# Fitting a minibinder to a DUF2087 protein

The site on this target, a DUF2087 domain-containing protein from Pseudolysinimonas, poses a mixed chemical problem. Nonpolar side chains, charged groups and exposed backbone lie close together, and a binder that covers them must compensate for the water it displaces. The binder here is a helical protein of 86 residues.

Target sequence: MPVPDESVRRFLVRGEDTIDRYPRRQTDRRMLLQWIADRTFPPGEPALTESEVNGRLYRYSEDVAVLRRYLVDAGMLDRSSDGTAYRRILISVVE

Starting binder: SSAIREQALAYARSPEVITFQIKAIYRVAERLEREGDLEQLAKYLRFFLAYAEVYEERLSPEEKAKYPVSAEEIEKARALLERLEQ

Predicted structure:
Amino acid sequence: MPVPDESVRRFLVRGEDTIDRYPRRQTDRRMLLQWIADRTFPPGEPALTESEVNGRLYRYSEDVAVLRRYLVDAGMLDRSSDGTAYRRILISVVE
Amino acid sequence: SSAIREQALAYARSPEVITFQIKAIYRVAERLEREGDLEQLAKYLRFFLAYAEVYEERLSPEEKAKYPVSAEEIEKARALLERLEQ
């Protein structure tokens, strides 16, 4: 199930895709992260380098390393053991 | 659920993609188990098993040989989810 834009809008800078602040509640944070992942990392893509991931994430945050880590921790991105490859994991926080 | 199954069916068109998803989802489930996050663990196990079911149903023997998944992990996931949902 896709995450509705309106469910995450309050966490974004008004009129932008930039994160204003990360939600405190884990359920809201997972929803925001899935919203970003769905827009940024289509299913079935080959693995991306860290630089390619960062390049895509800058529209959402100046601190891309934190956002990238959150996406991995939330199970939205898989990071290879040597850190050279990232790839989208397809799960839904909304059932 | 039917939404998870529809997702899995779309990815089964590429044996490599669905197999990656099965393996990656299991890795997340293993971490969640270690961390004790049982609610999220049950969710990931449901995704894992739904994807594994479609894999078993839709991939040919030749595709399964090229992109194997662990029967042991599938049985472990099934037993664990059953315990979590009692």

All structures and binding effects are computed predictions, with no experimental measurement behind them. Each variant is made from the best binder so far, called the parent, and compared with it.

## A24Y

What happens when a small alanine on binder helix 2 becomes tyrosine?

Result: A24Y is predicted to diminish binding sharply and is dropped. Alanine fits against target D78 and I89, whereas the variant cannot be placed reliably on the target. The ring probably needs more room than this spot offers.

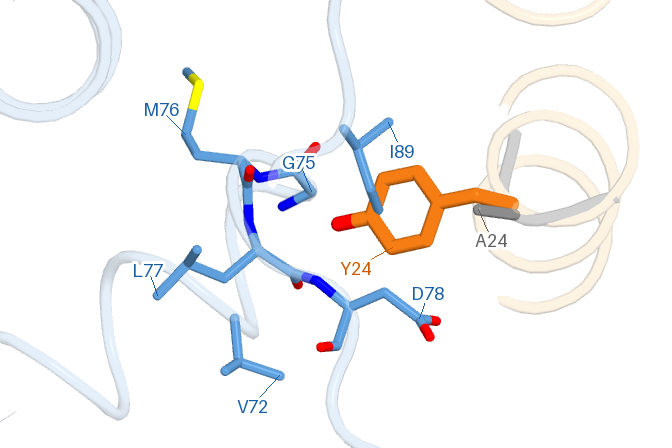
A24Y overlaid on the parent's pose, with the old side chain gray, the new one orange and target residues, including D78 and I89, blue. Dashes in these pictures mark polar contacts in a single prediction; only those that persist from model to model count as bonds in the text.

## V17L

How does leucine compare with valine at position 17 of binder helix 2?

Result: The V17L variant is predicted to bind far worse, so the parent stays. Valine rests against G44 in a target loop, and with leucine no dependable complex emerges. Both are nonpolar, which suggests a problem of shape.

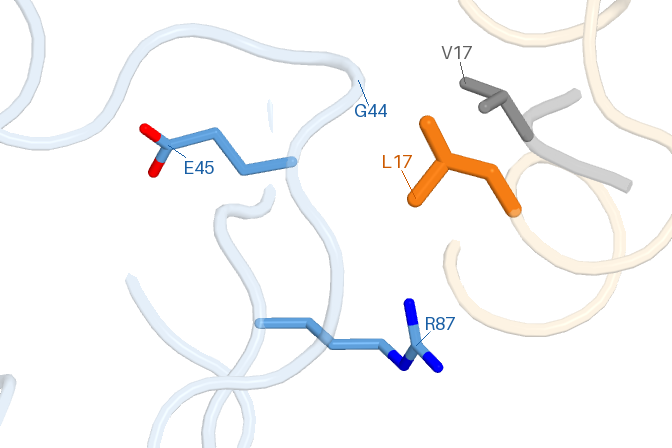
V17L beside target G44, E45 and R87.

## I25T

What follows from replacing an isoleucine on binder helix 2 with threonine?

Result: I25T is predicted to boost binding greatly and is carried forward. Isoleucine lies against target I91, while threonine only grazes target I89 and I91. Binder Y44 now meets target G75 and hydrogen-bonds to its backbone, so the smaller side chain may let its neighbors settle closer.

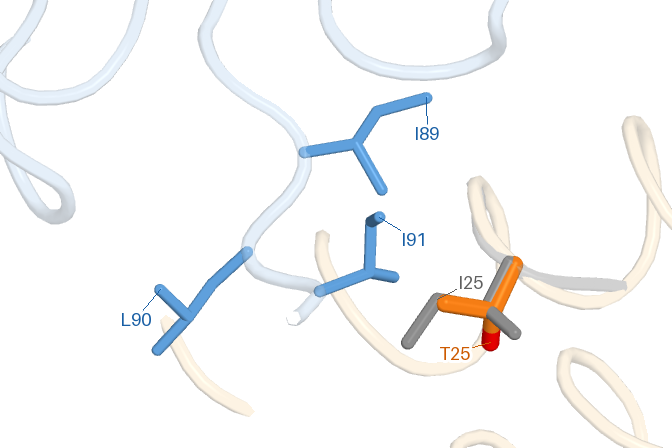
I25T with target I89, L90 and I91.

## Y51L

What does exchanging tyrosine for leucine on binder helix 3 do?

Result: Y51L is predicted to diminish binding severely, and tyrosine is retained. Y51 hydrogen-bonds to the backbone of target L90, but the variant finds no convincing placement. Leucine lacks both the hydroxyl and the ring's reach, and either loss could matter.

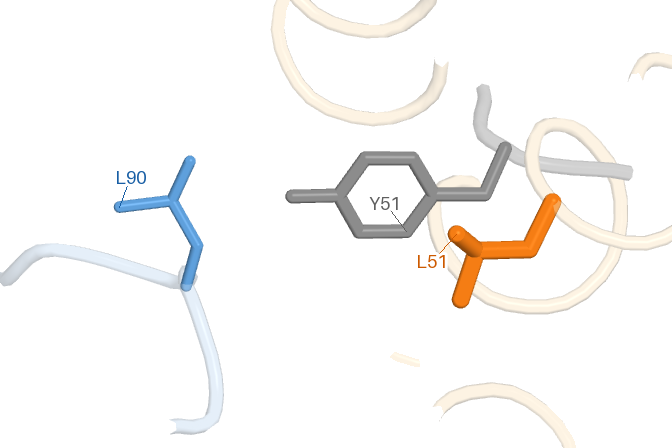
Y51L near target L90.

## V17E

How does the binder fare with glutamate at position 17?

Result: With V17E it is predicted to bind better, and this variant becomes the parent. Valine's simple contact with target G44 gives way to a hydrogen bond with that residue's backbone. Glycine leaves its backbone accessible, which plausibly suits a polar partner.

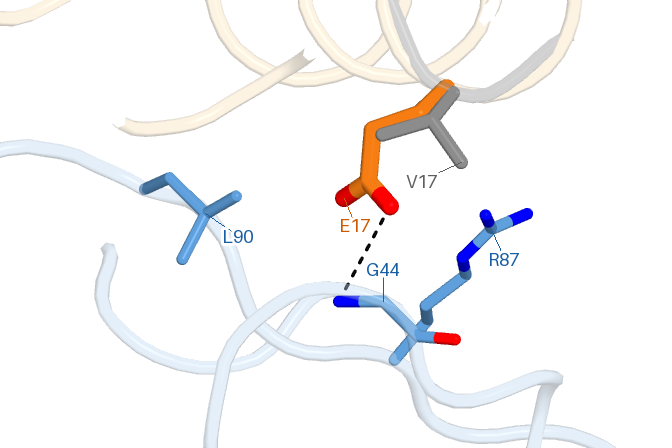
V17E among target G44, R87 and L90.

## F20Y and Y44A

What if binder helix 2 gains a hydroxyl while helix 3 loses a tyrosine?

Result: Together, F20Y and Y44A are predicted to diminish binding greatly, and neither is kept. Y20 preserves phenylalanine's contacts with target D78 and R87 and adds a hydrogen bond to D78. Binder D37 also gains a salt bridge to target R30.

A44, however, only skims target I91, whereas Y44 covers target G75 and I91 and bonds to the backbone of A74 and G75. Losing that side chain is the likelier cause, though the edits are not tested separately.

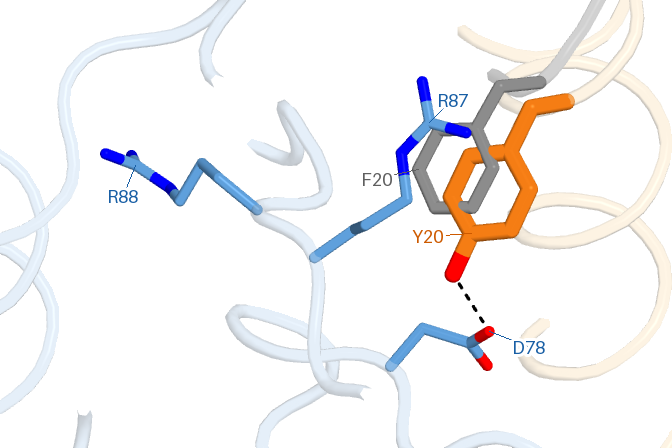
F20Y with target D78, R87 and R88.

## E17A

What happens when binder E17 is shortened to alanine?

Result: The E17A variant is predicted to bind much worse, so glutamate remains. The hydrogen bond to target G44 disappears, and alanine finds no lasting partner. The binder shifts, bringing its Y11 against G44, which suggests that glutamate helps hold it in position.

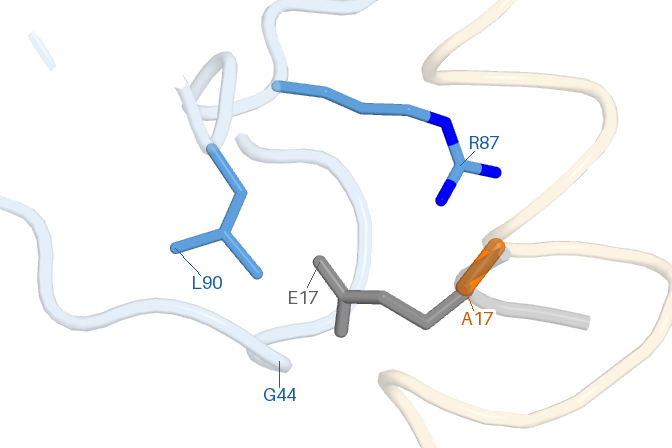
E17A near target G44, R87 and L90.

## Q7L and F47Q

How does the binder respond to leucine on helix 1 and glutamine on helix 3?

Result: Q7L with F47Q is predicted to bind far worse and is set aside. Q7 brushes target S92 and V94, while L7 sits against target L90. Q47 keeps phenylalanine's contact with target I91 and bonds to the L90 backbone, and binder D37 pairs with target R30.

Meanwhile, binder Y51 loses its bond to that backbone, and binder Q21 stops packing against target I89 and L90. The new contacts may displace more valuable ones, but neither edit can be blamed alone.

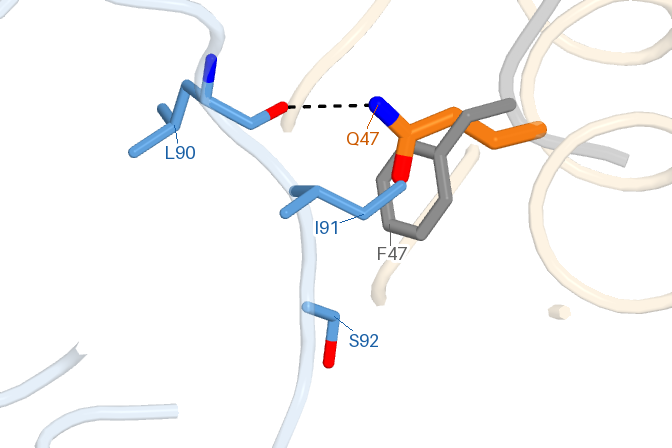
F47Q beside target L90, I91 and S92.

## Q21Y and R31W

What comes of making two polar residues on binder helix 2 aromatic?

Result: Q21Y and R31W are predicted to diminish binding steeply, leaving the parent in place. Q21 bonds to the backbone of target R88 and L90 and lies along I89 and L90. R31 bonds to the backbone of target V72 and D73 and leans on D73. The variant has no trustworthy bound arrangement, possibly because either bulky ring disrupts these bonds.

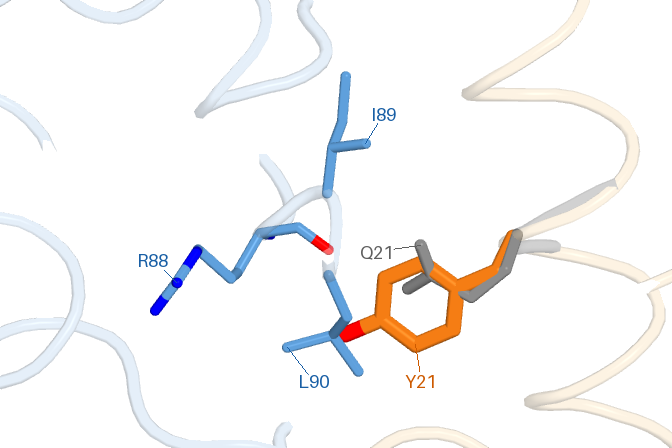
Q21Y overlaid on the parent's pose, with target R88, I89 and L90.

## Y11F

Does the hydroxyl of Y11, on binder helix 1, matter?

Result: Y11F leaves predicted binding about the same and is not adopted. Both rings rest against target L90 and I91, so the hydroxyl appears to contribute little.

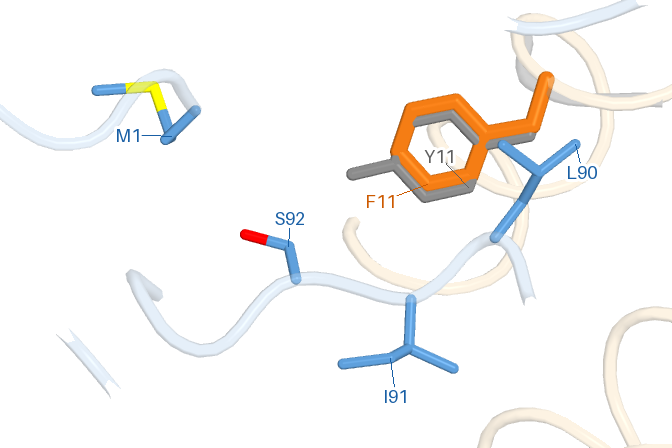
Y11F with target M1, L90, I91 and S92.

## Q40T

What does threonine do in place of Q40 on binder helix 3?

Result: The Q40T variant is predicted to bind about as well as the parent, which stays. Threonine contacts target R30 as glutamine does. A new salt bridge between binder K43 and target E95 brings no evident benefit.

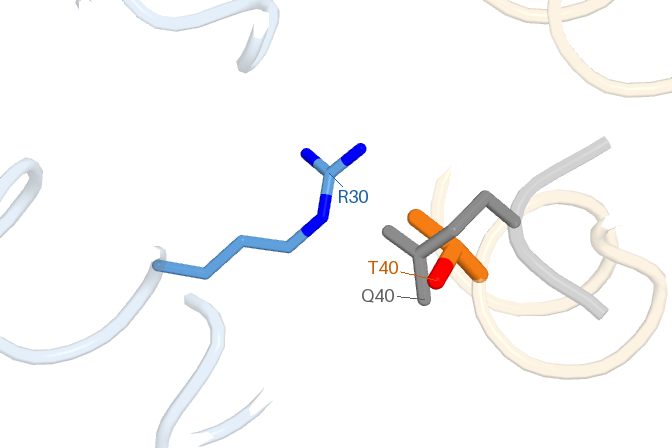
Q40T beside target R30.

## I4H

What is the effect of histidine near the start of binder helix 1?

Result: I4H makes little difference to predicted binding and is left out. Isoleucine has no stable target contact, and histidine only grazes target E95, so the position seems peripheral.

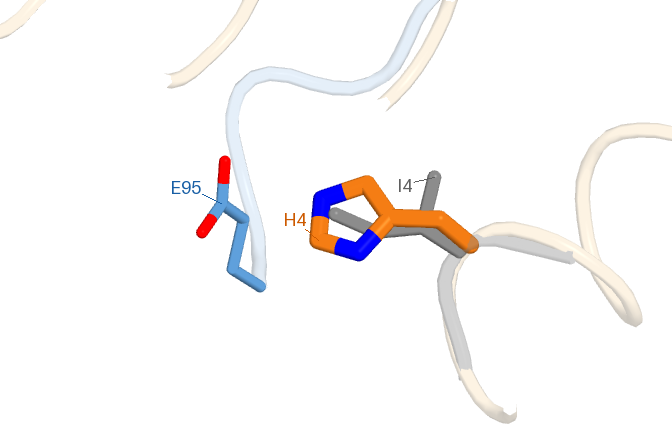
I4H near target E95.

## F20K

How does lysine compare with phenylalanine at binder position 20?

Result: F20K is predicted to diminish binding greatly and is discarded. Phenylalanine lies across the target strand residues D78 and R87, while the variant has no reliable placement. Lysine could in principle pair with D78, but it lacks a flat packing surface and may repel R87.

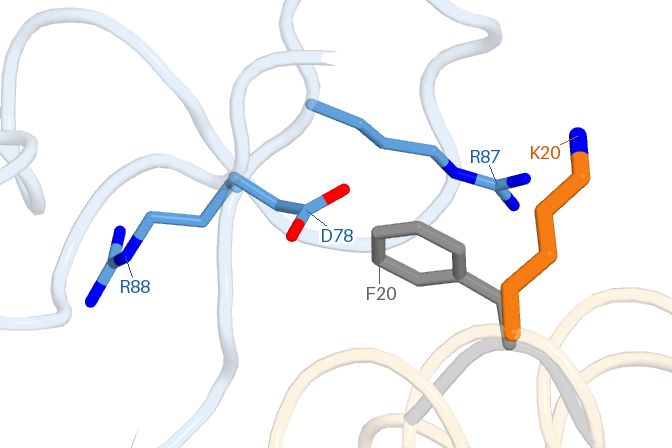
F20K overlaid on the parent's pose, with target D78, R87 and R88.

## Y11N and Y44F

What happens when two binder tyrosines become asparagine and phenylalanine?

Result: Y11N and Y44F together are predicted to boost binding, and both are carried forward. N11 keeps the contact with target L90 but gives up I91. F44 still covers target G75 and I91, without tyrosine's bonds to the A74 and G75 backbone.

Those bonds seem dispensable here, and the earlier variant containing Y44A suggests that the ring matters more. The contacts do not explain the gain, and neither edit can take sole credit.

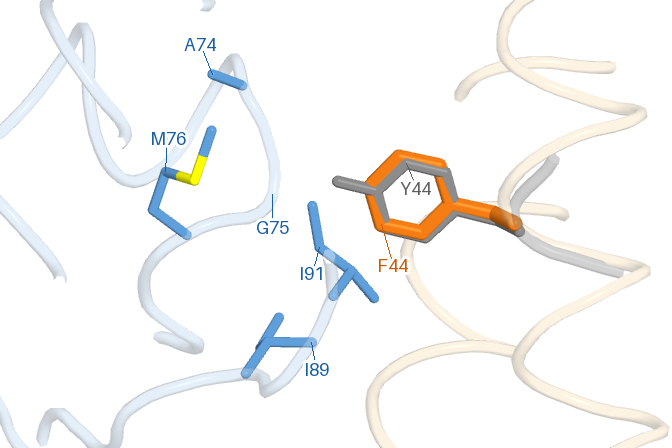
Y44F with target A74, G75, M76, I89 and I91.

## N11L and F47Y

How do leucine at binder position 11 and tyrosine at 47 fare together?

Result: With N11L and F47Y, predicted binding is essentially unchanged, so the parent stands. Leucine touches target L90 as asparagine does. F47 rests on target I91 and S92, while Y47 keeps I91 and bonds to the S92 backbone. Binder Q7 also meets L90 and bonds to its backbone. Such new hydrogen bonds may merely replace bonds to water.

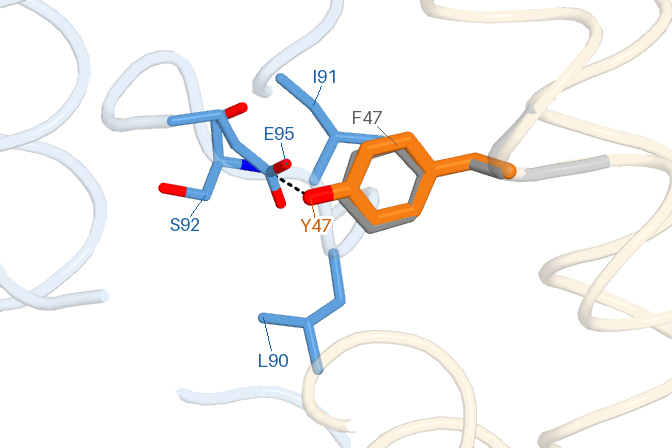
F47Y among target L90, I91, S92 and E95.

## Q40P

What does proline do at binder position 40?

Result: Q40P is predicted to be roughly neutral for binding and is not kept. Glutamine's contact with target R30 fades to a light touch, while binder E39 forms a salt bridge with that arginine, perhaps compensating.

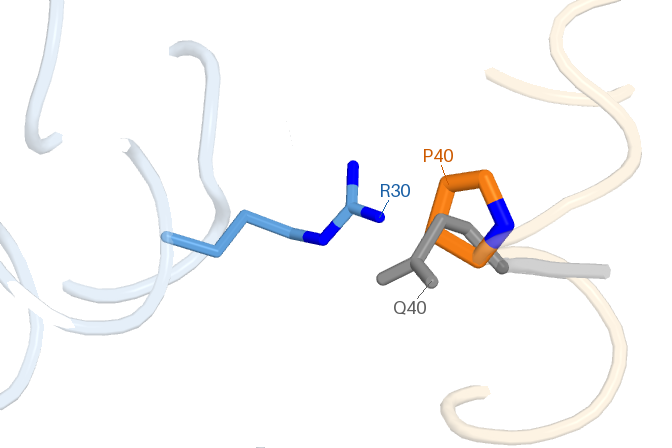
Q40P near target R30.

## E16D

Does the length of the acidic side chain at position 16, on binder helix 2, matter?

Result: The E16D variant is predicted to bind much like the parent, and glutamate stays. Either acid forms a salt bridge with target R87, suggesting some latitude in reach.

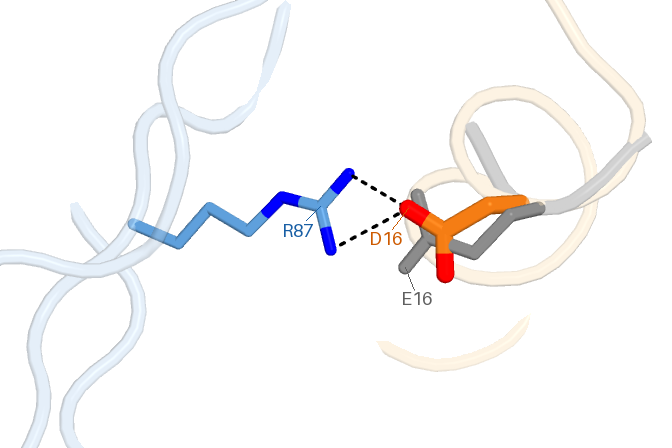
E16D beside target R87.

## Q40M

What if binder Q40 becomes the nonpolar methionine?

Result: Predicted binding holds about level with Q40M, which is passed over. The contact with target R30 persists, and binder K43 newly touches target V93. Glutamine's amide appears unnecessary here.

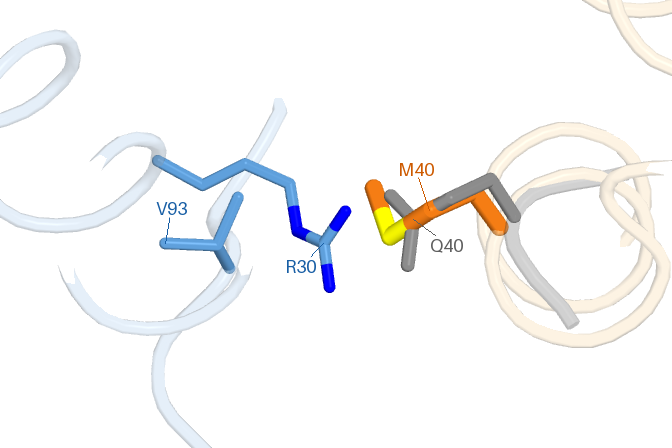
Q40M with target R30 and V93.

## Q40M and F47Y

What happens when these edits to binder helix 3 are combined?

Result: Q40M with F47Y is predicted to bind about the same, and the parent is retained. M40 adds target V93 to the existing R30 contact. Y47 stays against target I91 and trades packing on S92 for a backbone hydrogen bond. Binder D37 pairs with target R30 and binder K43 meets target V93, yet the added contacts bring no clear advantage.

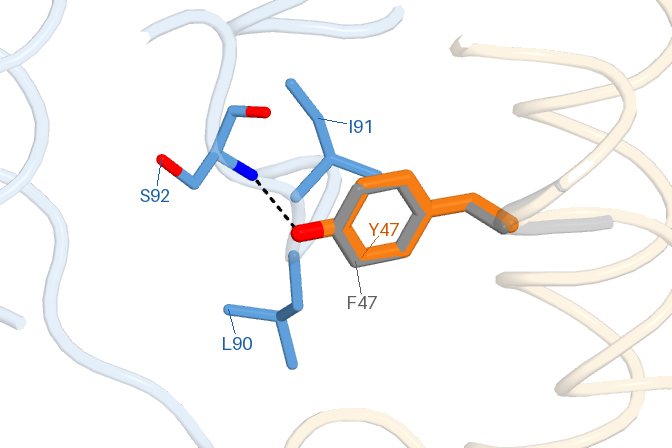
F47Y beside target L90, I91 and S92.

## What this target wants from a binder

The best design carries Y11N, V17E, I25T and Y44F. It is predicted to bind far better than the starting binder, and its interface is modelled with confidence.

Final binder: SSAIREQALANARSPEEITFQIKATYRVAERLEREGDLEQLAKFLRFFLAYAEVYEERLSPEEKAKYPVSAEEIEKARALLERLEQ

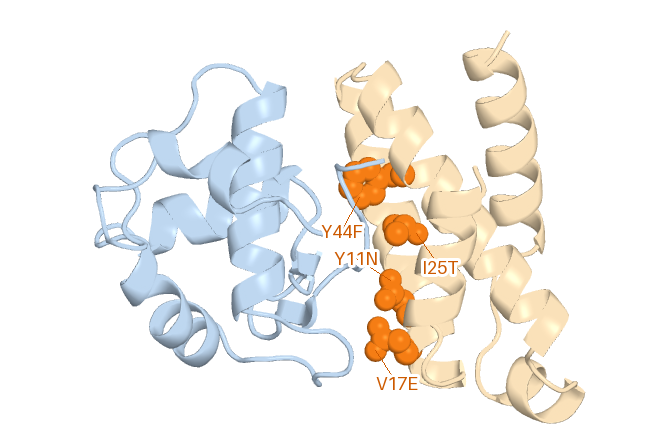
The whole final complex, with the target pale blue, the binder pale orange and side chains that differ from the start as orange spheres.

The predictions favor hydrogen bonds to the target's backbone, from binder Q21 to R88 and L90, from binder Y51 to L90, and from binder R31 to D73. They also favor aromatic packing, with binder F20 over target D78 and R87, and binder F44 and F47 around target I91. The evidence for positions 21, 31, 44 and 47 comes from paired edits, so their individual roles are less certain.

Acidic side chains suit binder positions 16 and 17, which both form salt bridges with target R87 in the final model, while binder R27 pairs with target D78. Small residues are favored in the middle of helix 2, with alanine at 24 and threonine at 25. Binder positions 4, 11 and 40 appear tolerant.

The predictions argue against a bulky ring at 24, leucine or alanine at 17, lysine at 20 and leucine at 51. More tentatively, they disfavor removing the rings at 44 and 47 or introducing rings at 21 and 31.